Biochemist: The target is UPF0311 protein FHS44_000640 from Streptosporangiaceae, possibly just one domain of it: MNPPELEHVMTVTLTMVPGSLRRIEGLPGGGDRWSINVAGGVFEGPGMRGKVLPGGIENPHLRPDGSLMINARWLLEEEDGTVIYVRNRGIRRAYDPAKMTAWMTRSEPVTADDFYFRVVPTFETASPRFHWLTENIFVGRLEDPPAAQENQGPTMSYFLVH

The starting binder is a nanobody of 118 residues: EVQLQESGGGLVQAGGSLRLSCAASGSISDVIRRGWYRQAPGKQREVVAVIQSDGDAWYVDSVKGRFTISRDNAKNTVYLQMNSLKPEDTAVYYCNVWWYSGGLRREWGKGTLVTVSS

Where does it sit?

Structural biologist: On a site that includes the target's strand residues E7, V9 and L160, the stretch from E44 to R49, the stretch from R129 to N136, which is partly helical, and the loop residues E5 and H162. All three CDRs take part, along with some framework. Numbering is sequential along each chain, with no antibody scheme. Every structure and outcome here is computed by a model, and nothing has been measured.

Biochemist: What does Q52Y do in the binder's CDR2?

Structural biologist: Predicted binding is essentially unchanged, so the change is not kept. Q52 hydrogen-bonds to the backbone of the target's G47 and lies against G47 and R129. Tyrosine keeps the packing but loses the hydrogen bond, while the binder's D56 settles against R129. The gain and loss may cancel.

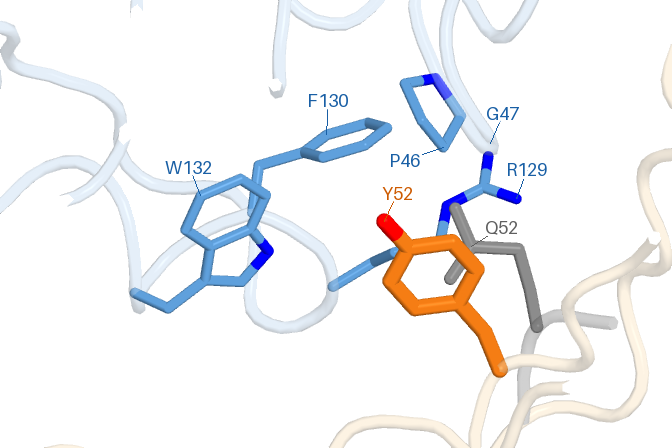
Q52Y near the target's G47, R129 and F130, with the old side chain gray, the new one orange and target residues blue. Dashes in these pictures mark polar contacts in a single prediction; the description keeps to bonds found in a majority of the models.

Biochemist: And W98K, in CDR3?

Structural biologist: It ranks far worse. W98 rests on the target's E7, W132 and L160, and with lysine the model finds no reliable way to dock the binder. Lysine could in principle pair with E7, but a thin, charged chain is probably a poor substitute for a broad ring against tryptophan and leucine.

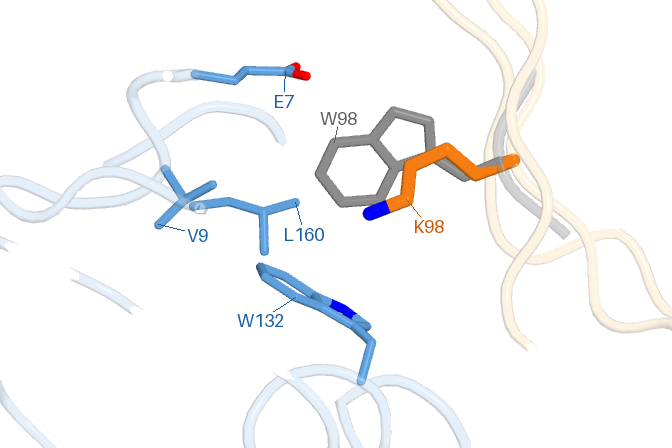
W98K laid onto the earlier design's pose, with the target's E7, V9, W132 and L160.

Biochemist: How about R106N, further along CDR3?

Structural biologist: That design is predicted to bind far more weakly. R106 forms salt bridges with the target's E5 and E7, and both hydrogen-bonds to and leans on H162. With asparagine, the placement of the binder becomes uncertain. A short, neutral side chain presumably lacks the reach and charge this acidic patch calls for.

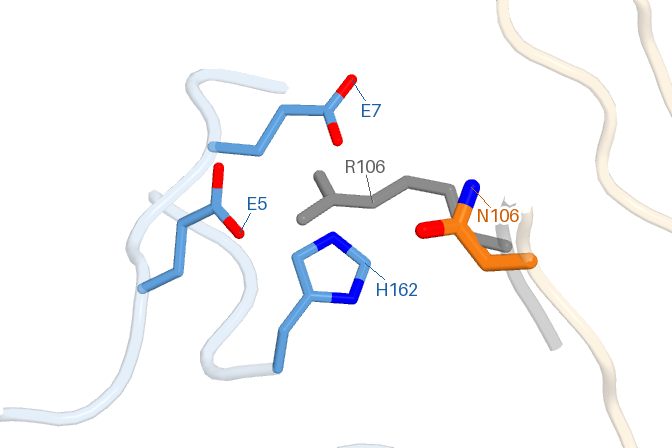
R106N laid onto the earlier design's pose, with the target's E5, E7 and H162.

Biochemist: What happens with S101R, also in CDR3?

Structural biologist: It ranks better and becomes the best design so far. Neither serine nor arginine touches the target consistently here, but the neighbouring Y100 now packs against the target's E135 and hydrogen-bonds to it. The effect may be indirect, through loop shape or added positive charge near an acidic surface; the contacts don't settle it.

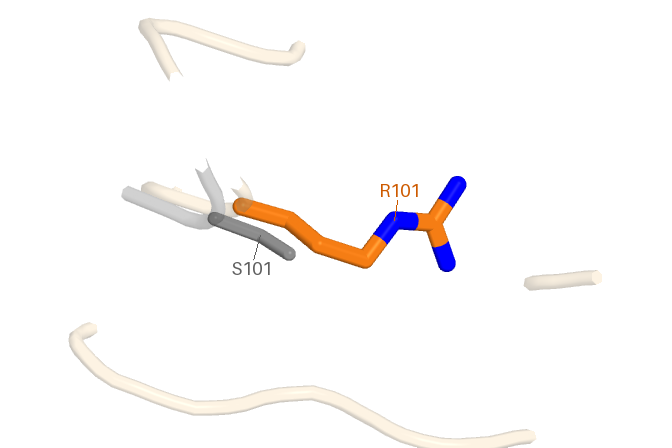
S101R, with no target residue close enough to be drawn.

Biochemist: With R101 in place, what about W58Y in CDR2?

Structural biologist: Predicted binding is reduced. W58 covers the target's G45, P46 and G47, with hydrogen bonds to E44 and the G45 backbone. Tyrosine keeps only the packing on G45 and P46, and the binder's Y100 also loses its contact with W132. Glycines leave the backbone exposed, and the larger ring probably covers that surface better.

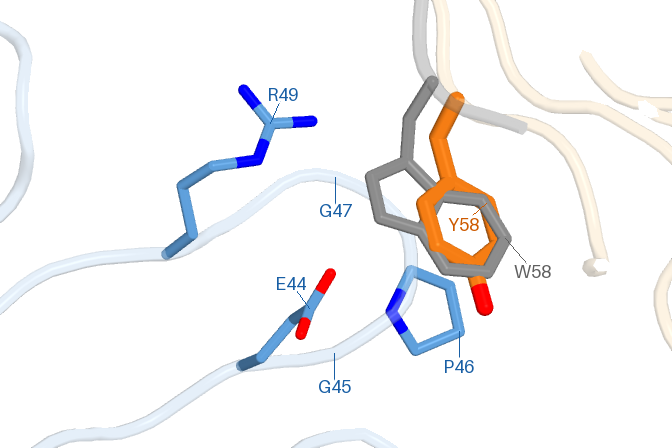
W58Y beside the target's E44, G45, P46, G47 and R49.

Biochemist: And L104I, in CDR3?

Structural biologist: This one ranks lower. Leucine sits against the target's N136, whereas isoleucine only grazes N136 and L160. The binder's framework D61 also comes close to the target's E44, pairing like charges. Isoleucine is the same size but branches nearer the backbone, so shape may be what counts.

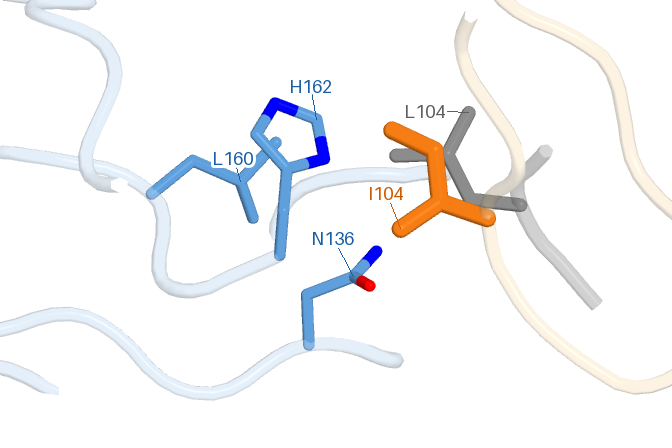
L104I near the target's N136, L160 and H162.

Biochemist: How does Y100L fare in the same loop?

Structural biologist: It ranks far lower. Y100 lies against the target's H131, W132 and E135, and hydrogen-bonds to E135 and the W132 backbone. The leucine variant has no dependable docked structure. Leucine is shorter and has no polar group, which likely suits this partly charged helical surface poorly.

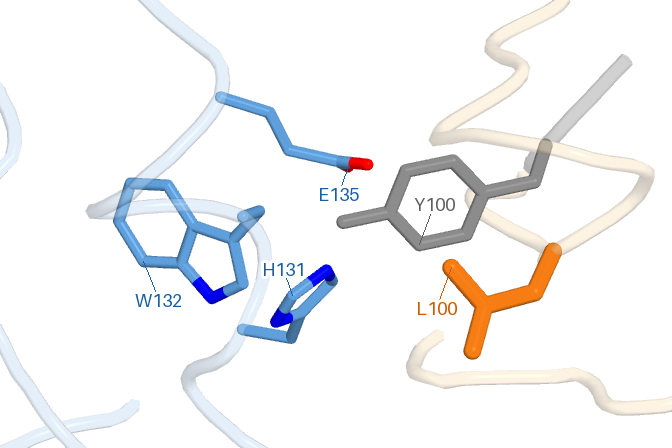
Y100L with the target's H131, W132 and E135.

Biochemist: What about R33K, in CDR1?

Structural biologist: Predicted binding is greatly reduced. R33 makes a salt bridge with the target's E7 and a hydrogen bond to the P46 backbone; with lysine, the model cannot place the binder with confidence. The charge is the same, so I infer that arginine's longer reach and its flat head, able to donate hydrogen bonds in several directions, are what matter.

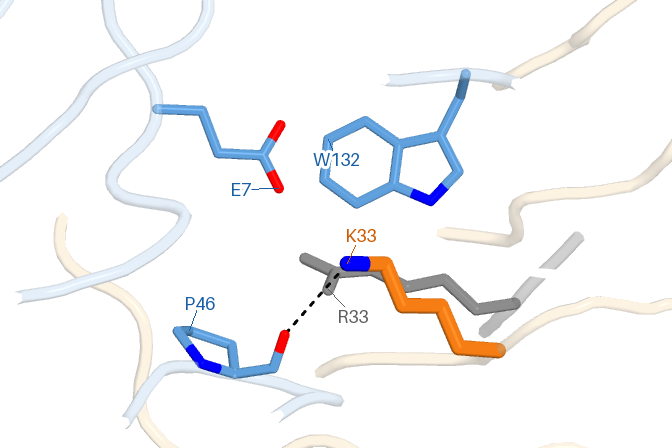
R33K with the target's E7, P46 and W132.

Biochemist: Back in CDR3, what does R106E do?

Structural biologist: The design ranks far worse, and no convincing complex emerges. Where arginine pairs with the target's E5 and E7 and holds H162, glutamate would put a negative charge among negative charges. Repulsion is plausible, though the asparagine result suggests that losing arginine is costly enough by itself.

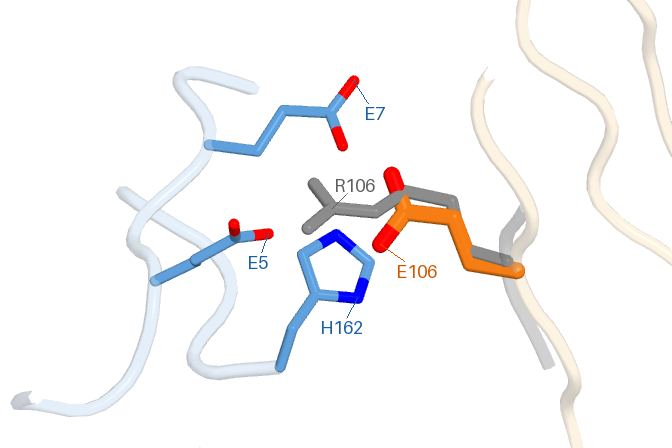
R106E laid onto the earlier design's pose, with the target's E5, E7 and H162.

Biochemist: And Y100R?

Structural biologist: It is predicted to bind more tightly, making it the best design so far, with R101 retained. Tyrosine's packing and hydrogen bonds along the helix give way to a salt bridge with the target's E135. Elsewhere, the binder's R33 gains packing on P46, and V50 on P46 and G47, while W58 loses its hydrogen bond to G45. Taken with leucine, this suggests that position 100 needs a long side chain with a polar end for E135, and can do without a ring.

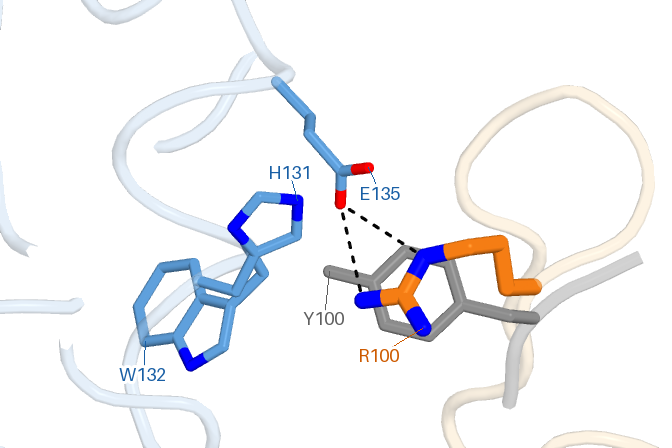
Y100R with the target's H131, W132 and E135.

Biochemist: On that background, what comes of W58E?

Structural biologist: It ranks far lower. W58 now spreads across the target's whole stretch from E44 to R49, and the glutamate variant yields no trustworthy pose. Glutamate gives up the broad ring and would bring negative charge near E44, and either could contribute.

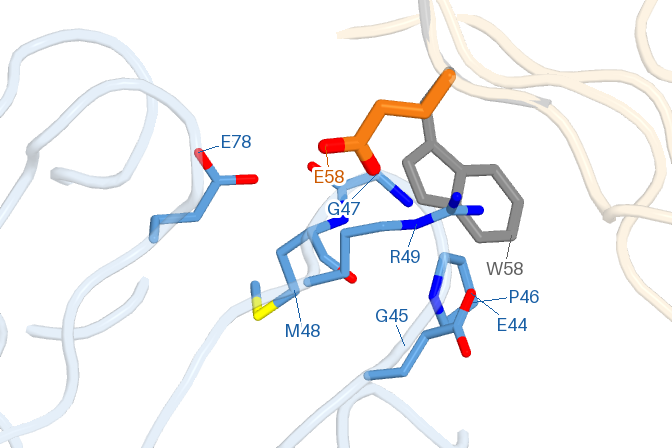
W58E laid onto the earlier design's pose, with the target's E44 through R49 and E78.

Biochemist: What about R106A?

Structural biologist: Predicted binding is sharply reduced. Alanine just brushes the target's H162, and the salt bridges to E5 and E7 are gone. Packing is lost further away too: the binder's R33 on P46, V50 on G47 and W58 on E44. Together with asparagine and glutamate, this points to the long, positive side chain as an anchor for the wider interface.

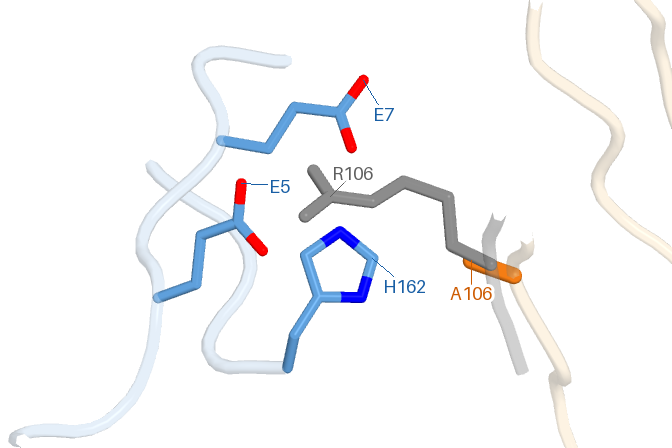
R106A with the target's E5, E7 and H162.

Biochemist: And L104P?

Structural biologist: That ranks far worse. In the best design so far, L104 only skims the target's W132, N136, L160 and H162; proline skims E135 and N136 instead. The binder's Y37 gains packing on E7 and R100 on E135, but R33 and V50 lose theirs on P46, and V50 on G47 as well. Such light contacts at 104 hardly explain so large a drop, so I suspect that proline's constrained backbone distorts CDR3.

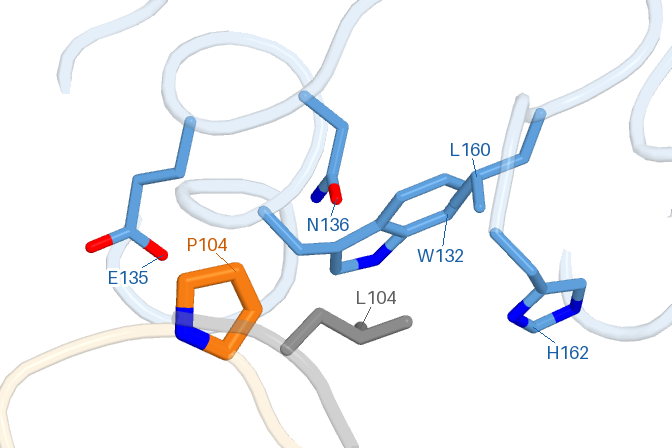
L104P with the target's W132, E135, N136, L160 and H162.

Biochemist: How does L104F compare with the best design so far?

Structural biologist: It is predicted to bind more weakly. Phenylalanine replaces leucine's glancing contacts with packing on the target's W132. The binder's R100 gains a hydrogen bond and packing with H131, and Y37 packs against E7. However, R33 loses its packing on P46, V50 on G47 and D56 on R129. The ring may shift the binder at the expense of CDR1 and CDR2.

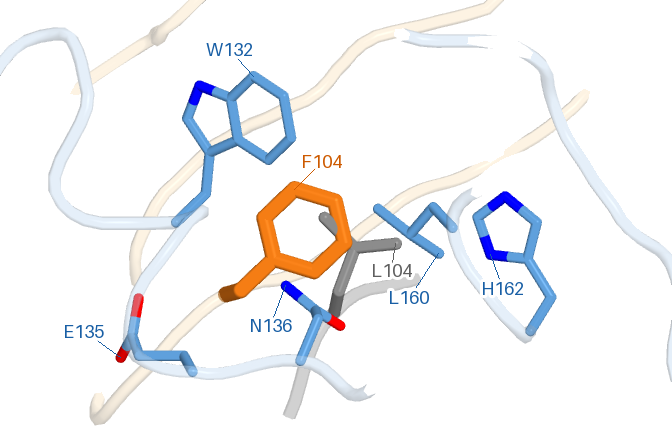
L104F with the target's W132, E135, N136, L160 and H162.

Biochemist: What does W58Y do now that R100 is present?

Structural biologist: Here it ranks far lower. Tyrosine covers the target's E44 through G47 but misses M48 and R49, which tryptophan reaches. The same packing by the binder's R33, V50 and D56 disappears as with L104F. Tyrosine falls short on both backgrounds, which suggests that the full breadth of tryptophan is useful.

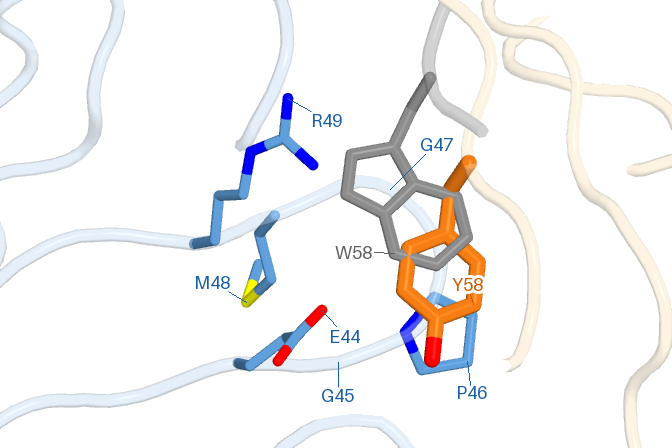
W58Y with the target's E44 through R49.

Biochemist: And L104H?

Structural biologist: Predicted binding is reduced. Histidine engages the target more than leucine does, packing on W132 and hydrogen-bonding to N136, while its backbone hydrogen-bonds to E135. The binder's R45 gains a salt bridge with E5, R100 a hydrogen bond to H131, and Y37 packing on E7. Yet R33, V50 and D56 again lose their packing on P46, G47 and R129. Local gains apparently don't make up for a poorer fit elsewhere.

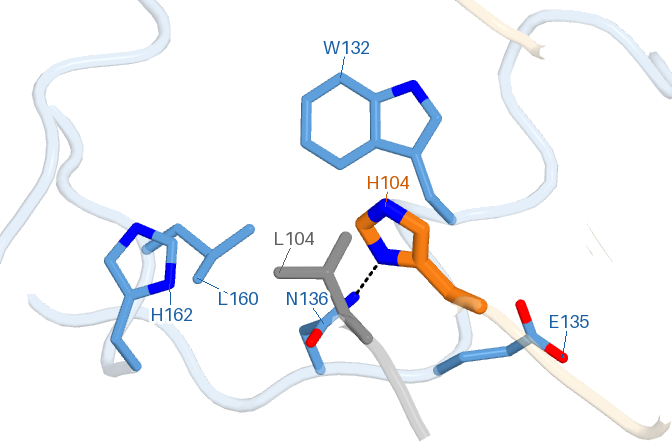
L104H with the target's W132, E135, N136, L160 and H162.

Biochemist: What about Q52Y alongside R100 and R101?

Structural biologist: It ranks higher and is kept. Glutamine hydrogen-bonds to the backbone of the target's G47 and packs on R129. This time tyrosine preserves that hydrogen bond, and its ring lies against G47, R129 and F130. Adding packing without giving up the bond may be why a change that made no difference in the starting design helps here.

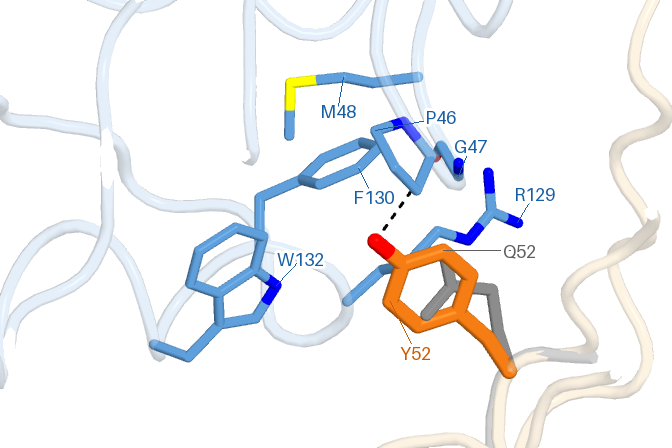
Q52Y with the target's P46, G47, M48, R129, F130 and W132.

Biochemist: Which design is best overall?

Structural biologist: The one carrying Q52Y, Y100R and S101R: EVQLQESGGGLVQAGGSLRLSCAASGSISDVIRRGWYRQAPGKQREVVAVIYSDGDAWYVDSVKGRFTISRDNAKNTVYLQMNSLKPEDTAVYYCNVWWRRGGLRREWGKGTLVTVSS

It ranks far better than the start, and the model is confident about its interface.

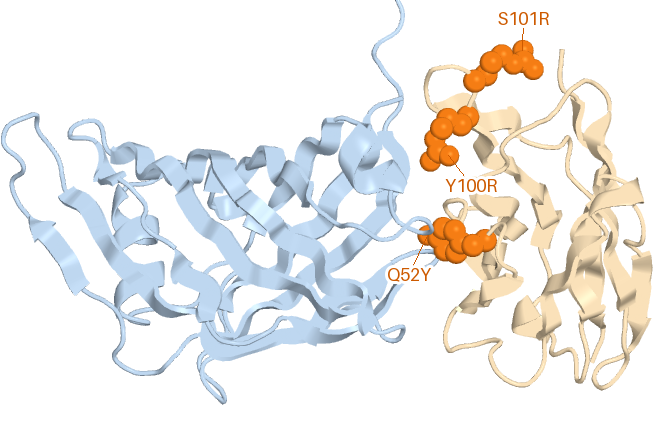
The whole final complex, with the target pale blue, the binder pale orange and the side chains that differ from the start as orange spheres.

Biochemist: So what does this target want from a binder?

Structural biologist: The predictions favor long, positive side chains facing its glutamates: R106 for E5 and E7, and R100 for E135. They also favor arginine over lysine at 33, although in the final design R33 holds the P46 backbone without its earlier salt bridge. R101 helps without steady contact. Broad rings suit the other surfaces: W98 against E7, W132 and L160, W58 along E44 to R49, and Y52 against G47, R129 and F130, provided the CDR3 arginines are present. The binder's D54 and D56 pair with R129, but neither is varied, so their contribution is untested.

At 104, leucine ranks above isoleucine, both aromatic replacements and especially proline. The predictions argue against short or acidic side chains at 106, lysine at 98, tyrosine or glutamate at 58, leucine at 100, and any local gain that loosens the binder's packing on the target's P46, G47 and R129.